Client: My target is the bacterial plasmid maintenance system killer protein, and my binder is a nanobody.

Target sequence: MEVQYEHKKLKKLCTDEREMKKKRSDIAGKLRLRIKALETAKSVGELSTHDPLGEWHQLSADRDGQWAGKLSGNYRLVIRPHDATEPWNSVTVTVIEIDDYH

Starting design: QWQLVESGGGLVQAGGSLRLSCTASGFTGIINIMGWYRQTAGNEREWVALINPNLYPSYADSVKGRFTISRDNAKNTVYLQMNSLKPEDTAVYYCTAGVLGGSGRIDQYWGQGTPVTVSS

The predicted pose of the binder on its target:
């Protein structure tokens, strides 16, 4: 899929392995896997079968239209699919945050 | 020739429980997301619960803690355990399945609906 980023710092963290290991060594391996899955999957809905260890899922109504993939027991990668009507059929996503869901 | 076969609806007293099931068959793709929506007269169909192939559930806020969705991937069957039912849960419950094709597109299919009535 086409992968966009909410801001430059997040893009650098998610795409630069040195920055990833420097700032987020705790999740770097999983973050790399989740980003690769976003880049190689054909659609958002395919993520659950394409990257099963990512535990990709749609978030609840207070985060409607957002999806998450697992980075650790404490952190998740949150994305916004661009198709508001059929989010699972989106072919473009924006990575919006790394969320601490304690 | 595809089918979504729903069962388990009916009439129940407030505070009671029902278990819905839905079996998918005859699809020419990978069954991806499954779950339930519900509809009351004069209203749009509303999301209740969805579950993906990794068995990760999601729920509408109105049913969290009371409803549990589960899935048997070997049987292509999804279950909805509805506990602590309220009169507000009265609706027609529609099974849905998203089917993944080779293009990566997911097409959404609907069952005929199962009426659930919760009396006070």
């Amino acid at each position: 899929m086409e992968v966009q980023y909410e801001h430059k710092k997040l893009k650098k963290l998610c795409t630069d392995e040195r920055e990833m290991k420097k700032k987020r060594s705790d999740i770097a391996g999983k973050l790399r896997l989740r980003i690769k899955a976003l880049e190689t999957a054909k659609s958002v809905g395919e993520l659950s079968t394409h990257d099963p260890l990512g535990e990709w899922h749609q978030l609840s109504a207070d985060r409607d239209g957002q999806w998450a993939g697992k980075l650790s027991g404490n952190y998740r990668l949150v994305i916004r699919p661009h198709d508001a009507t059929e989010p699972w059929n989106s072919v473009t996503v924006t990575v919006i945050e790394i969320d601490d869901y304690h | 020739q595809w089918q979504l076969v729903e069962s388990g609806g009916g009439l129940v007293q407030a505070g009671g429980s029902l278990r819905l099931s839905c079996t998918a068959s005859g699809f020419t793709g990978i069954i991806n997301i499954m779950g339930w929506y519900r509809q009351t007269a004069g209203n749009e169909r509303e999301w209740v619960a969805l579950i993906n192939p990794n068995l990760y559930p999601s729920y509408a806020d109105s049913v969290k803690g009371r409803f549990t969705i589960s899935r048997d991937n070997a049987k292509n069957t999804v279950y909805l355990q509805m506990n602590s039912l309220k009169p507000e849960d009265t609706a027609v419950y529609y099974c849905t399945a998203g089917v993944l094709g080779g293009s990566g597109r997911i097409d959404q299919y609907w069952g005929q609906g199962t009426p659930v009535t919760v009396s006070s």

How does the nanobody sit?

Consultant: The structures and binding effects, however plausible, are computed rather than measured. Numbering is sequential along each chain, with no antibody scheme.

In CDR1, N32 hydrogen-bonds to target G45 and S48. In CDR2, N52 and N54 bond to the backbones of target W56 and S48 respectively, P53 rests on target T49, and Y56 lies against and bonds to target H57. Framework W47 covers target S60 and A61.

In CDR3, the backbones of G102, G104 and I106 bond to target K42, S43 and N89 respectively. R105 forms a salt bridge with target E86, while I106 and Q108 meet target W88.

Client: Is the P53Q/G102Q mutant a stronger binder than the starting design?

Consultant: No, it is predicted to be about equivalent. Q53 hydrogen-bonds to target T49, where proline simply rested, but Q102 loses the backbone bond to target K42. The gain and loss may cancel. The start remains the working design.

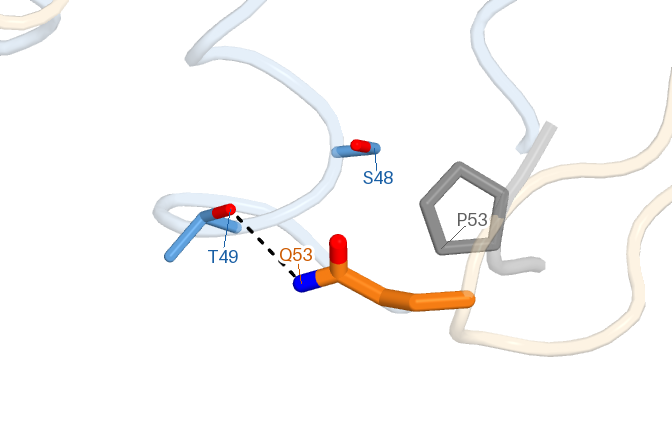
P53Q beside target S48 and T49, with the old side chain gray, the new one orange and target residues blue. Only one of the repeated predictions is pictured each time, with dashes for its possible hydrogen bonds; only those that persist from model to model count as bonds in the text.

Client: What does I33M/R105Y do to binding?

Consultant: It strengthens predicted binding. I33 has no steady contact, whereas the longer, flexible M33 reaches target W88. Y105 trades the salt bridge to target E86 for a hydrogen bond and stays against target N89. Either substitution could be responsible, and both enter the working design.

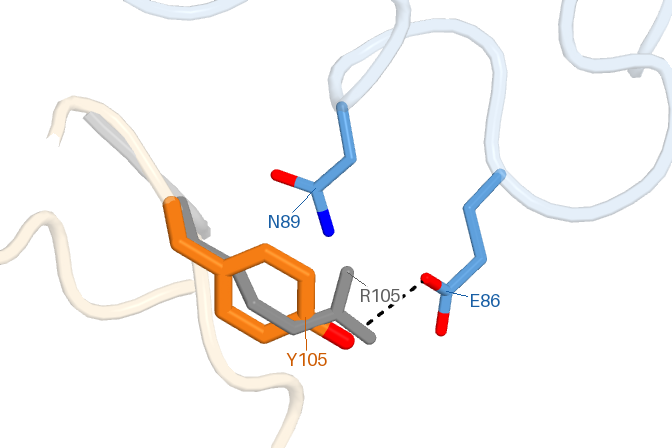
R105Y with target E86 and N89.

Client: Does P53I leave affinity intact?

Consultant: Predicted affinity actually increases. Proline rests on target T49, while isoleucine only grazes it and neighboring S48. Binder W47 gains contact with target Q58, and Y105 loses its bond to target E86. These contacts do not readily explain the improvement. P53I is carried forward.

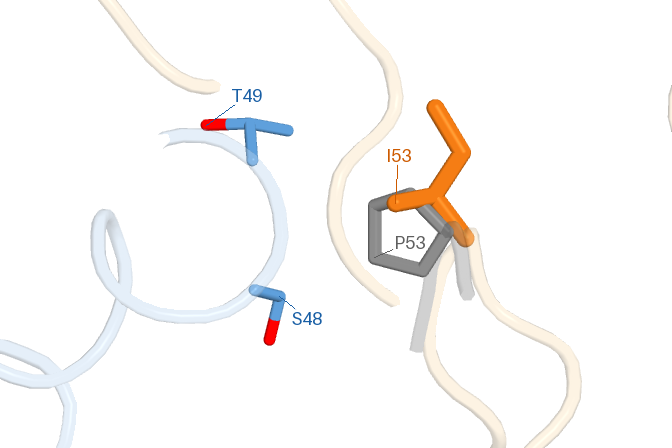
P53I with target S48 and T49.

Client: Is the Y56P mutant a stronger binder than the working design?

Consultant: No, it is predicted to be far weaker, with no reliable placement on the target. In the working design, Y56 lies against target E55 and H57 and bonds to E55. Proline removes the aromatic ring and constrains the backbone, either of which could unsettle CDR2. Tyrosine stays.

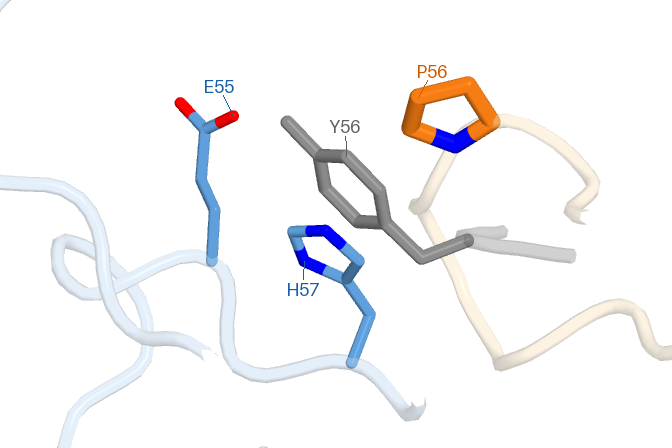
Y56P with target E55 and H57.

Client: What does Y56F/S58T do to binding?

Consultant: It greatly strengthens modelled binding. F56 gives up the hydrogen bond to target E55 but keeps its ring against E55 and H57. T58 retains serine's bond to the target Q58 backbone and, with an extra methyl group, fits against target Q58 and S60. Binder W47 also reaches target W88, and the backbone of binder D61 bonds to target D62. Both substitutions join the working design.

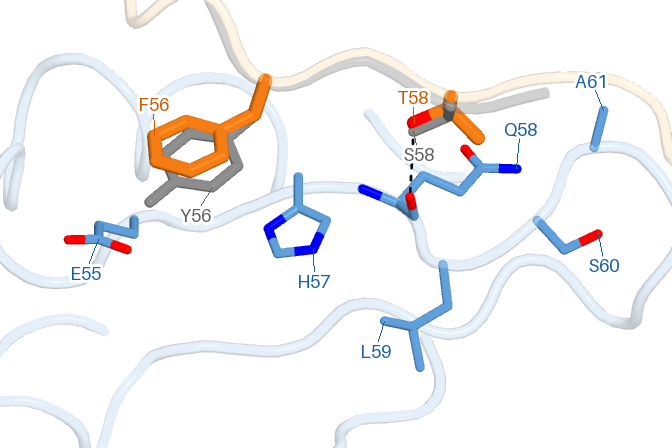
Y56F/S58T with target E55, H57, Q58 and S60.

Client: Does M33V/G104E preserve affinity?

Consultant: No, predicted affinity drops sharply, and the binding mode becomes uncertain. Valine may be too short to reach target W88 as methionine does. Glutamate adds bulk and charge where glycine's backbone bonds to target S43, near the target's acidic E46. Either could hurt, and neither is kept.

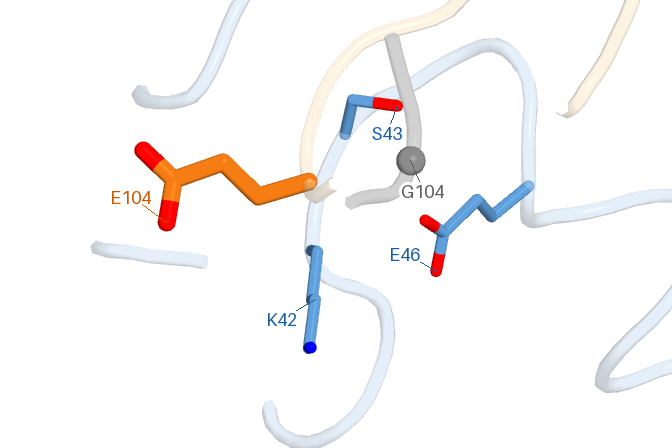
G104E with target K42, S43 and E46.

Client: Does the I53H/T58S mutant bind more strongly than the working design?

Consultant: No, it is computed to be much weaker. H53 loses even isoleucine's light touch on target S48 and T49. S58 still bonds to the target Q58 backbone but lacks threonine's close fit against Q58 and S60. The blame cannot be divided, and the pair is set aside.

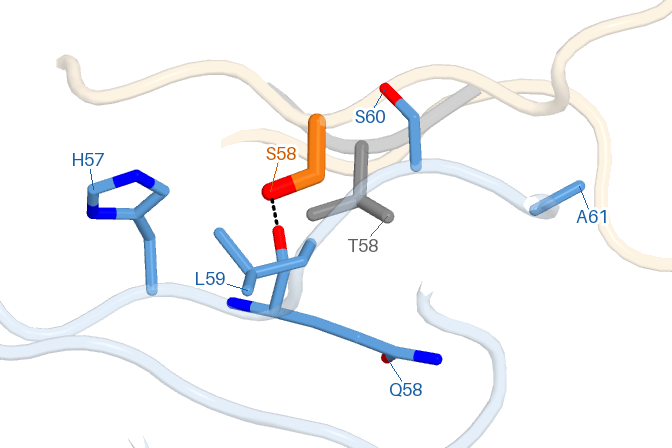
T58S with target H57 through A61.

Client: What does N54G do to binding?

Consultant: It weakens predicted binding severely. Asparagine hydrogen-bonds to the backbone of target S48, and glycine makes no lasting contact. New bonds elsewhere, including binder N32 to target S48, do not compensate. As a lone substitution, this suggests N54 anchors the loop, though glycine's flexibility may also matter. N54 stays.

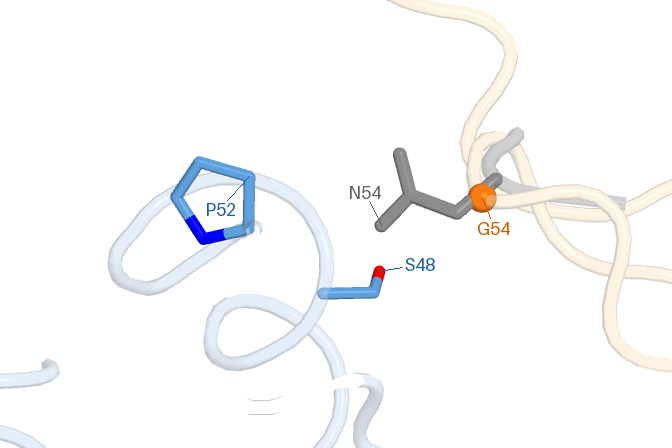
N54G with target S48 and P52.

Client: Does M33L/Y59H leave affinity intact?

Consultant: No, expected affinity falls steeply. L33 still meets target W88, and H59 brushes only target S60, where tyrosine skims S60 through D62. Those local changes look small, but binder W47 comes away from target Q58 and W88, and T58 from target S60, so the damage may be indirect. Neither substitution is adopted.

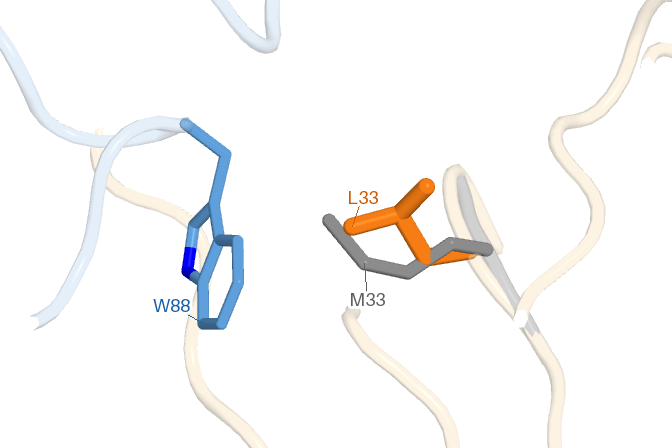
M33L with target W88.

Client: Is the M33I/Q108F mutant a stronger binder?

Consultant: No, it is predicted to be far weaker, without a dependable bound structure. In the working design, M33 lies against target W88 and Q108 just grazes it. The starting design docks with I33, so the bulky phenylalanine is a suspect, but it is not tested alone. The working design stands.

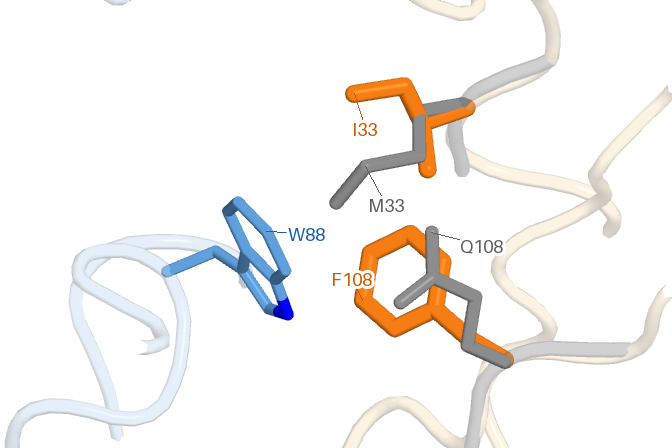
M33I/Q108F beside target W88, with the mutant laid onto the earlier design's pose.

Client: What does F56P/I106T do to binding?

Consultant: It greatly weakens modelled binding and leaves the placement unresolved. Proline removes the ring lying on target E55 and H57. Threonine puts a smaller, polar group where I106 fits against target G45 and W88. Given Y56P, proline alone could account for this. Both are discarded.

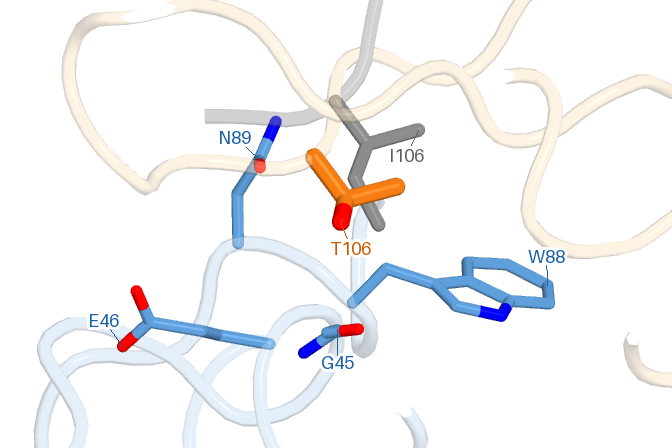
I106T with target G45, E46, W88 and N89.

Client: Does Y105S/I106H leave affinity unchanged?

Consultant: No, computed affinity drops heavily, and no convincing complex emerges. Serine removes the ring resting on target N89, while histidine brings a polar ring to isoleucine's place against target G45 and W88. Together they plausibly spoil the fit of CDR3, and neither is retained.

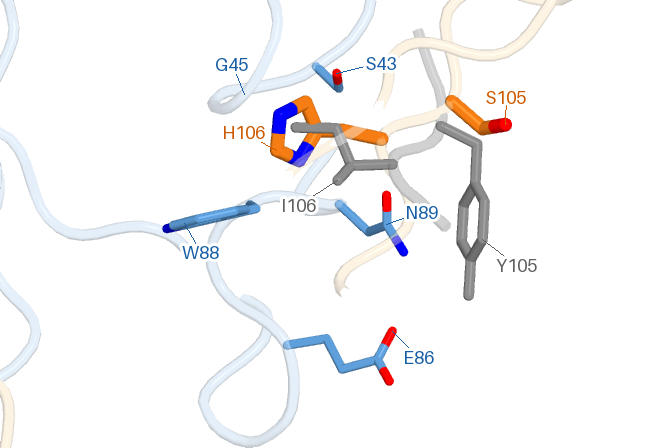
Y105S/I106H with target S43, G45, E86, W88 and N89.

Client: Is the F56Y/Y105F mutant stronger than the working design?

Consultant: No, predicted binding is weaker. Y56 regains its bond to target E55, and F105 adds target S43 and V91 to the N89 contact. However, binder W47 leaves target W88, T58 fits less closely against target Q58, and D61 loses its bond to target D62. Those losses may outweigh the local gains, so F56 and Y105 stay.

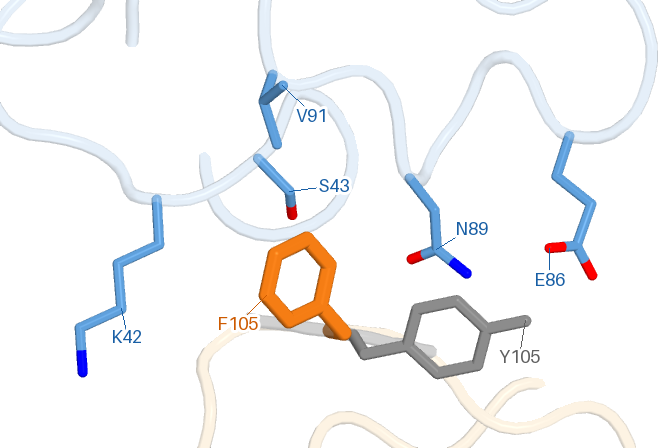
Y105F with target S43, E86, N89 and V91.

Client: What does N52G/G104D do to binding?

Consultant: It sharply weakens predicted binding, with no trustworthy pose. G52 lacks the side chain that bonds to the target W56 backbone. D104, like E104 earlier, introduces an acid where glycine bonds to target S43. Crowding or repulsion from target E46 is possible, but neither acid is tested alone. The pair is dropped.

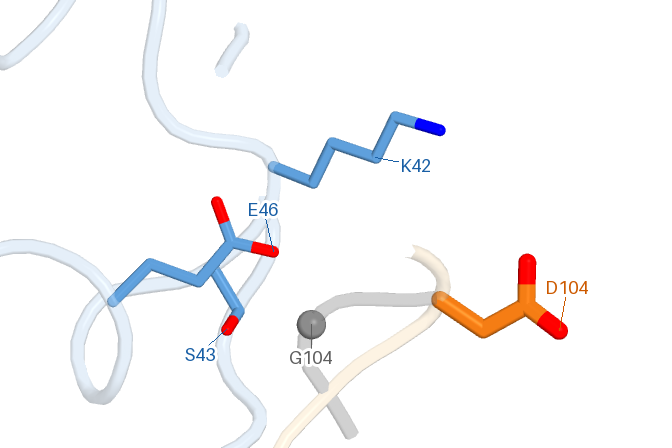
G104D with target K42, S43 and E46.

Client: Does T58S/Y105K leave affinity intact?

Consultant: No, modelled affinity falls a long way. S58 touches target Q58 but loses the backbone bond and the contact with target S60. K105 only skims target N89, where tyrosine sits firmly. Both sites seem to loosen, and the working design is unchanged.

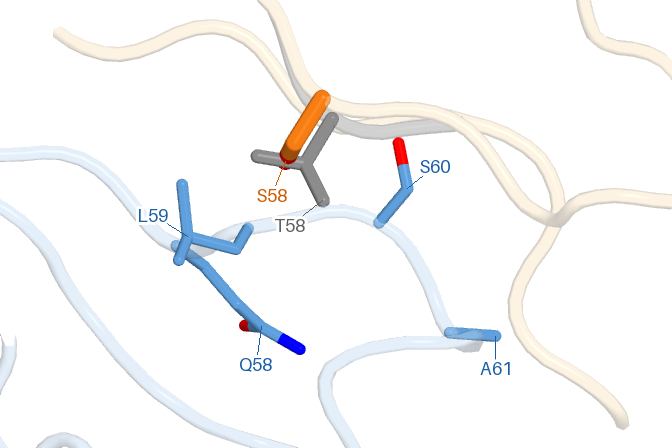
T58S with target Q58, L59, S60 and A61.

Client: Is the I53Y mutant a stronger binder?

Consultant: No, it is predicted to be far weaker and cannot be placed with confidence. Although I53 makes only glancing contact with target S48 and T49, there may be too little room for a large aromatic ring. Light contact does not mean a position accepts anything. Isoleucine stays.

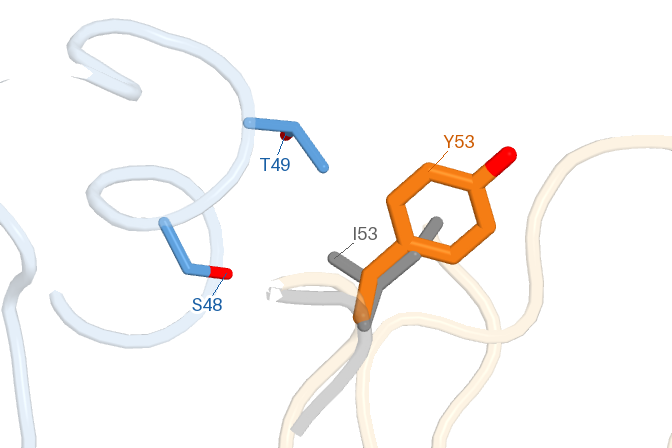
I53Y with target S48 and T49.

Client: What does N54F/S103P do to binding?

Consultant: It greatly weakens expected binding, and no clear docking arrangement remains. Phenylalanine cannot make asparagine's bond to the target S48 backbone, a loss consistent with N54G. S103 only brushes target K42, but proline could distort CDR3 between its bonded glycines. Neither goes forward.

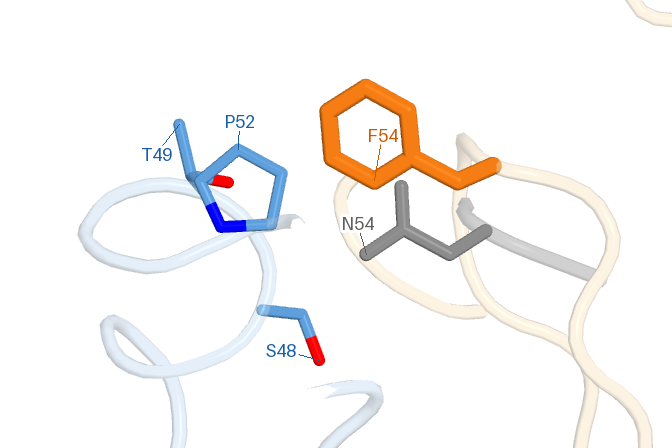
N54F with target S48, T49 and P52.

Client: Does T58S/Y105R preserve affinity?

Consultant: No, predicted affinity drops steeply. R105 restores the salt bridge to target E86 and stays against target N89, but S58 loses its backbone bond and merely grazes target Q58 and L59. The salt bridge apparently cannot make up for what is lost, so the mutant is set aside.

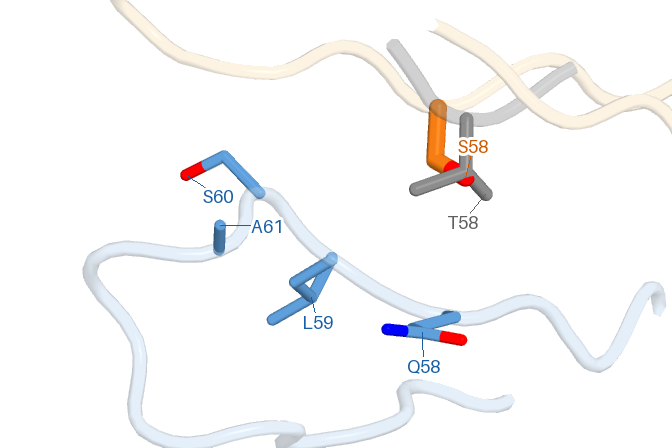
T58S beside target Q58 through A61.

Client: Is the T58V/Y105F mutant a stronger binder than the working design?

Consultant: No, it is computed to be weaker. Valine resembles threonine in shape and keeps contact with target S60, but has no hydroxyl to bond to the target Q58 backbone. F105 again spreads across target S43, N89 and V91. Threonine's hydroxyl probably matters, though Y105F may share the blame. Neither is kept.

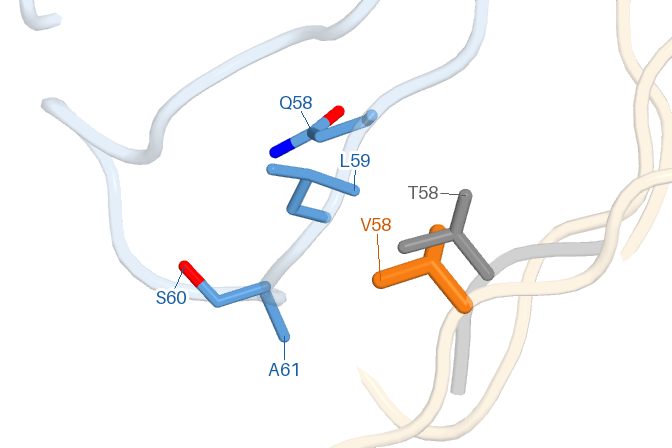
T58V with target Q58, L59, S60 and A61.

Client: Which design comes out best overall?

Consultant: The one carrying I33M/P53I/Y56F/S58T/R105Y. It is predicted to bind far better than the start, and its interface is modelled with confidence.

Final design: QWQLVESGGGLVQAGGSLRLSCTASGFTGIINMMGWYRQTAGNEREWVALININLFPTYADSVKGRFTISRDNAKNTVYLQMNSLKPEDTAVYYCTAGVLGGSGYIDQYWGQGTPVTVSS

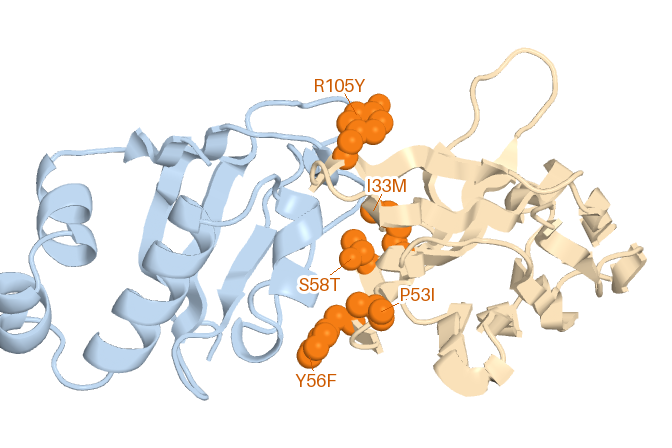
The whole final complex, with the target pale blue, the binder pale orange and side chains that differ from the start as orange spheres.

Client: What does this target want from a binder?

Consultant: The predictions favor hydrogen bonds to its backbone, combined with closely fitting nonpolar surfaces. Binder N32, N52, N54 and T58 supply those bonds, to target G45, W56, S48 and Q58 respectively. Threonine seems to suit position 58 by offering both a hydroxyl and a methyl.

They also favor hydrophobic M33, W47 and I106 around target W88, phenylalanine at binder 56 against target E55 and H57, tyrosine at 105 against target N89, and isoleucine at 53. Glycines at binder 102 and 104 appear to let CDR3 bond to target K42 and S43.

Single substitutions argue most directly against proline at binder 56, glycine at 54 and tyrosine at 53. Paired substitutions, with less certainty, argue against serine at 58, acids at 104, polar residues at 106 and branched replacements for M33. An added salt bridge or hydrogen bond is no guarantee of better predicted binding when the fit around target Q58 and W88 loosens.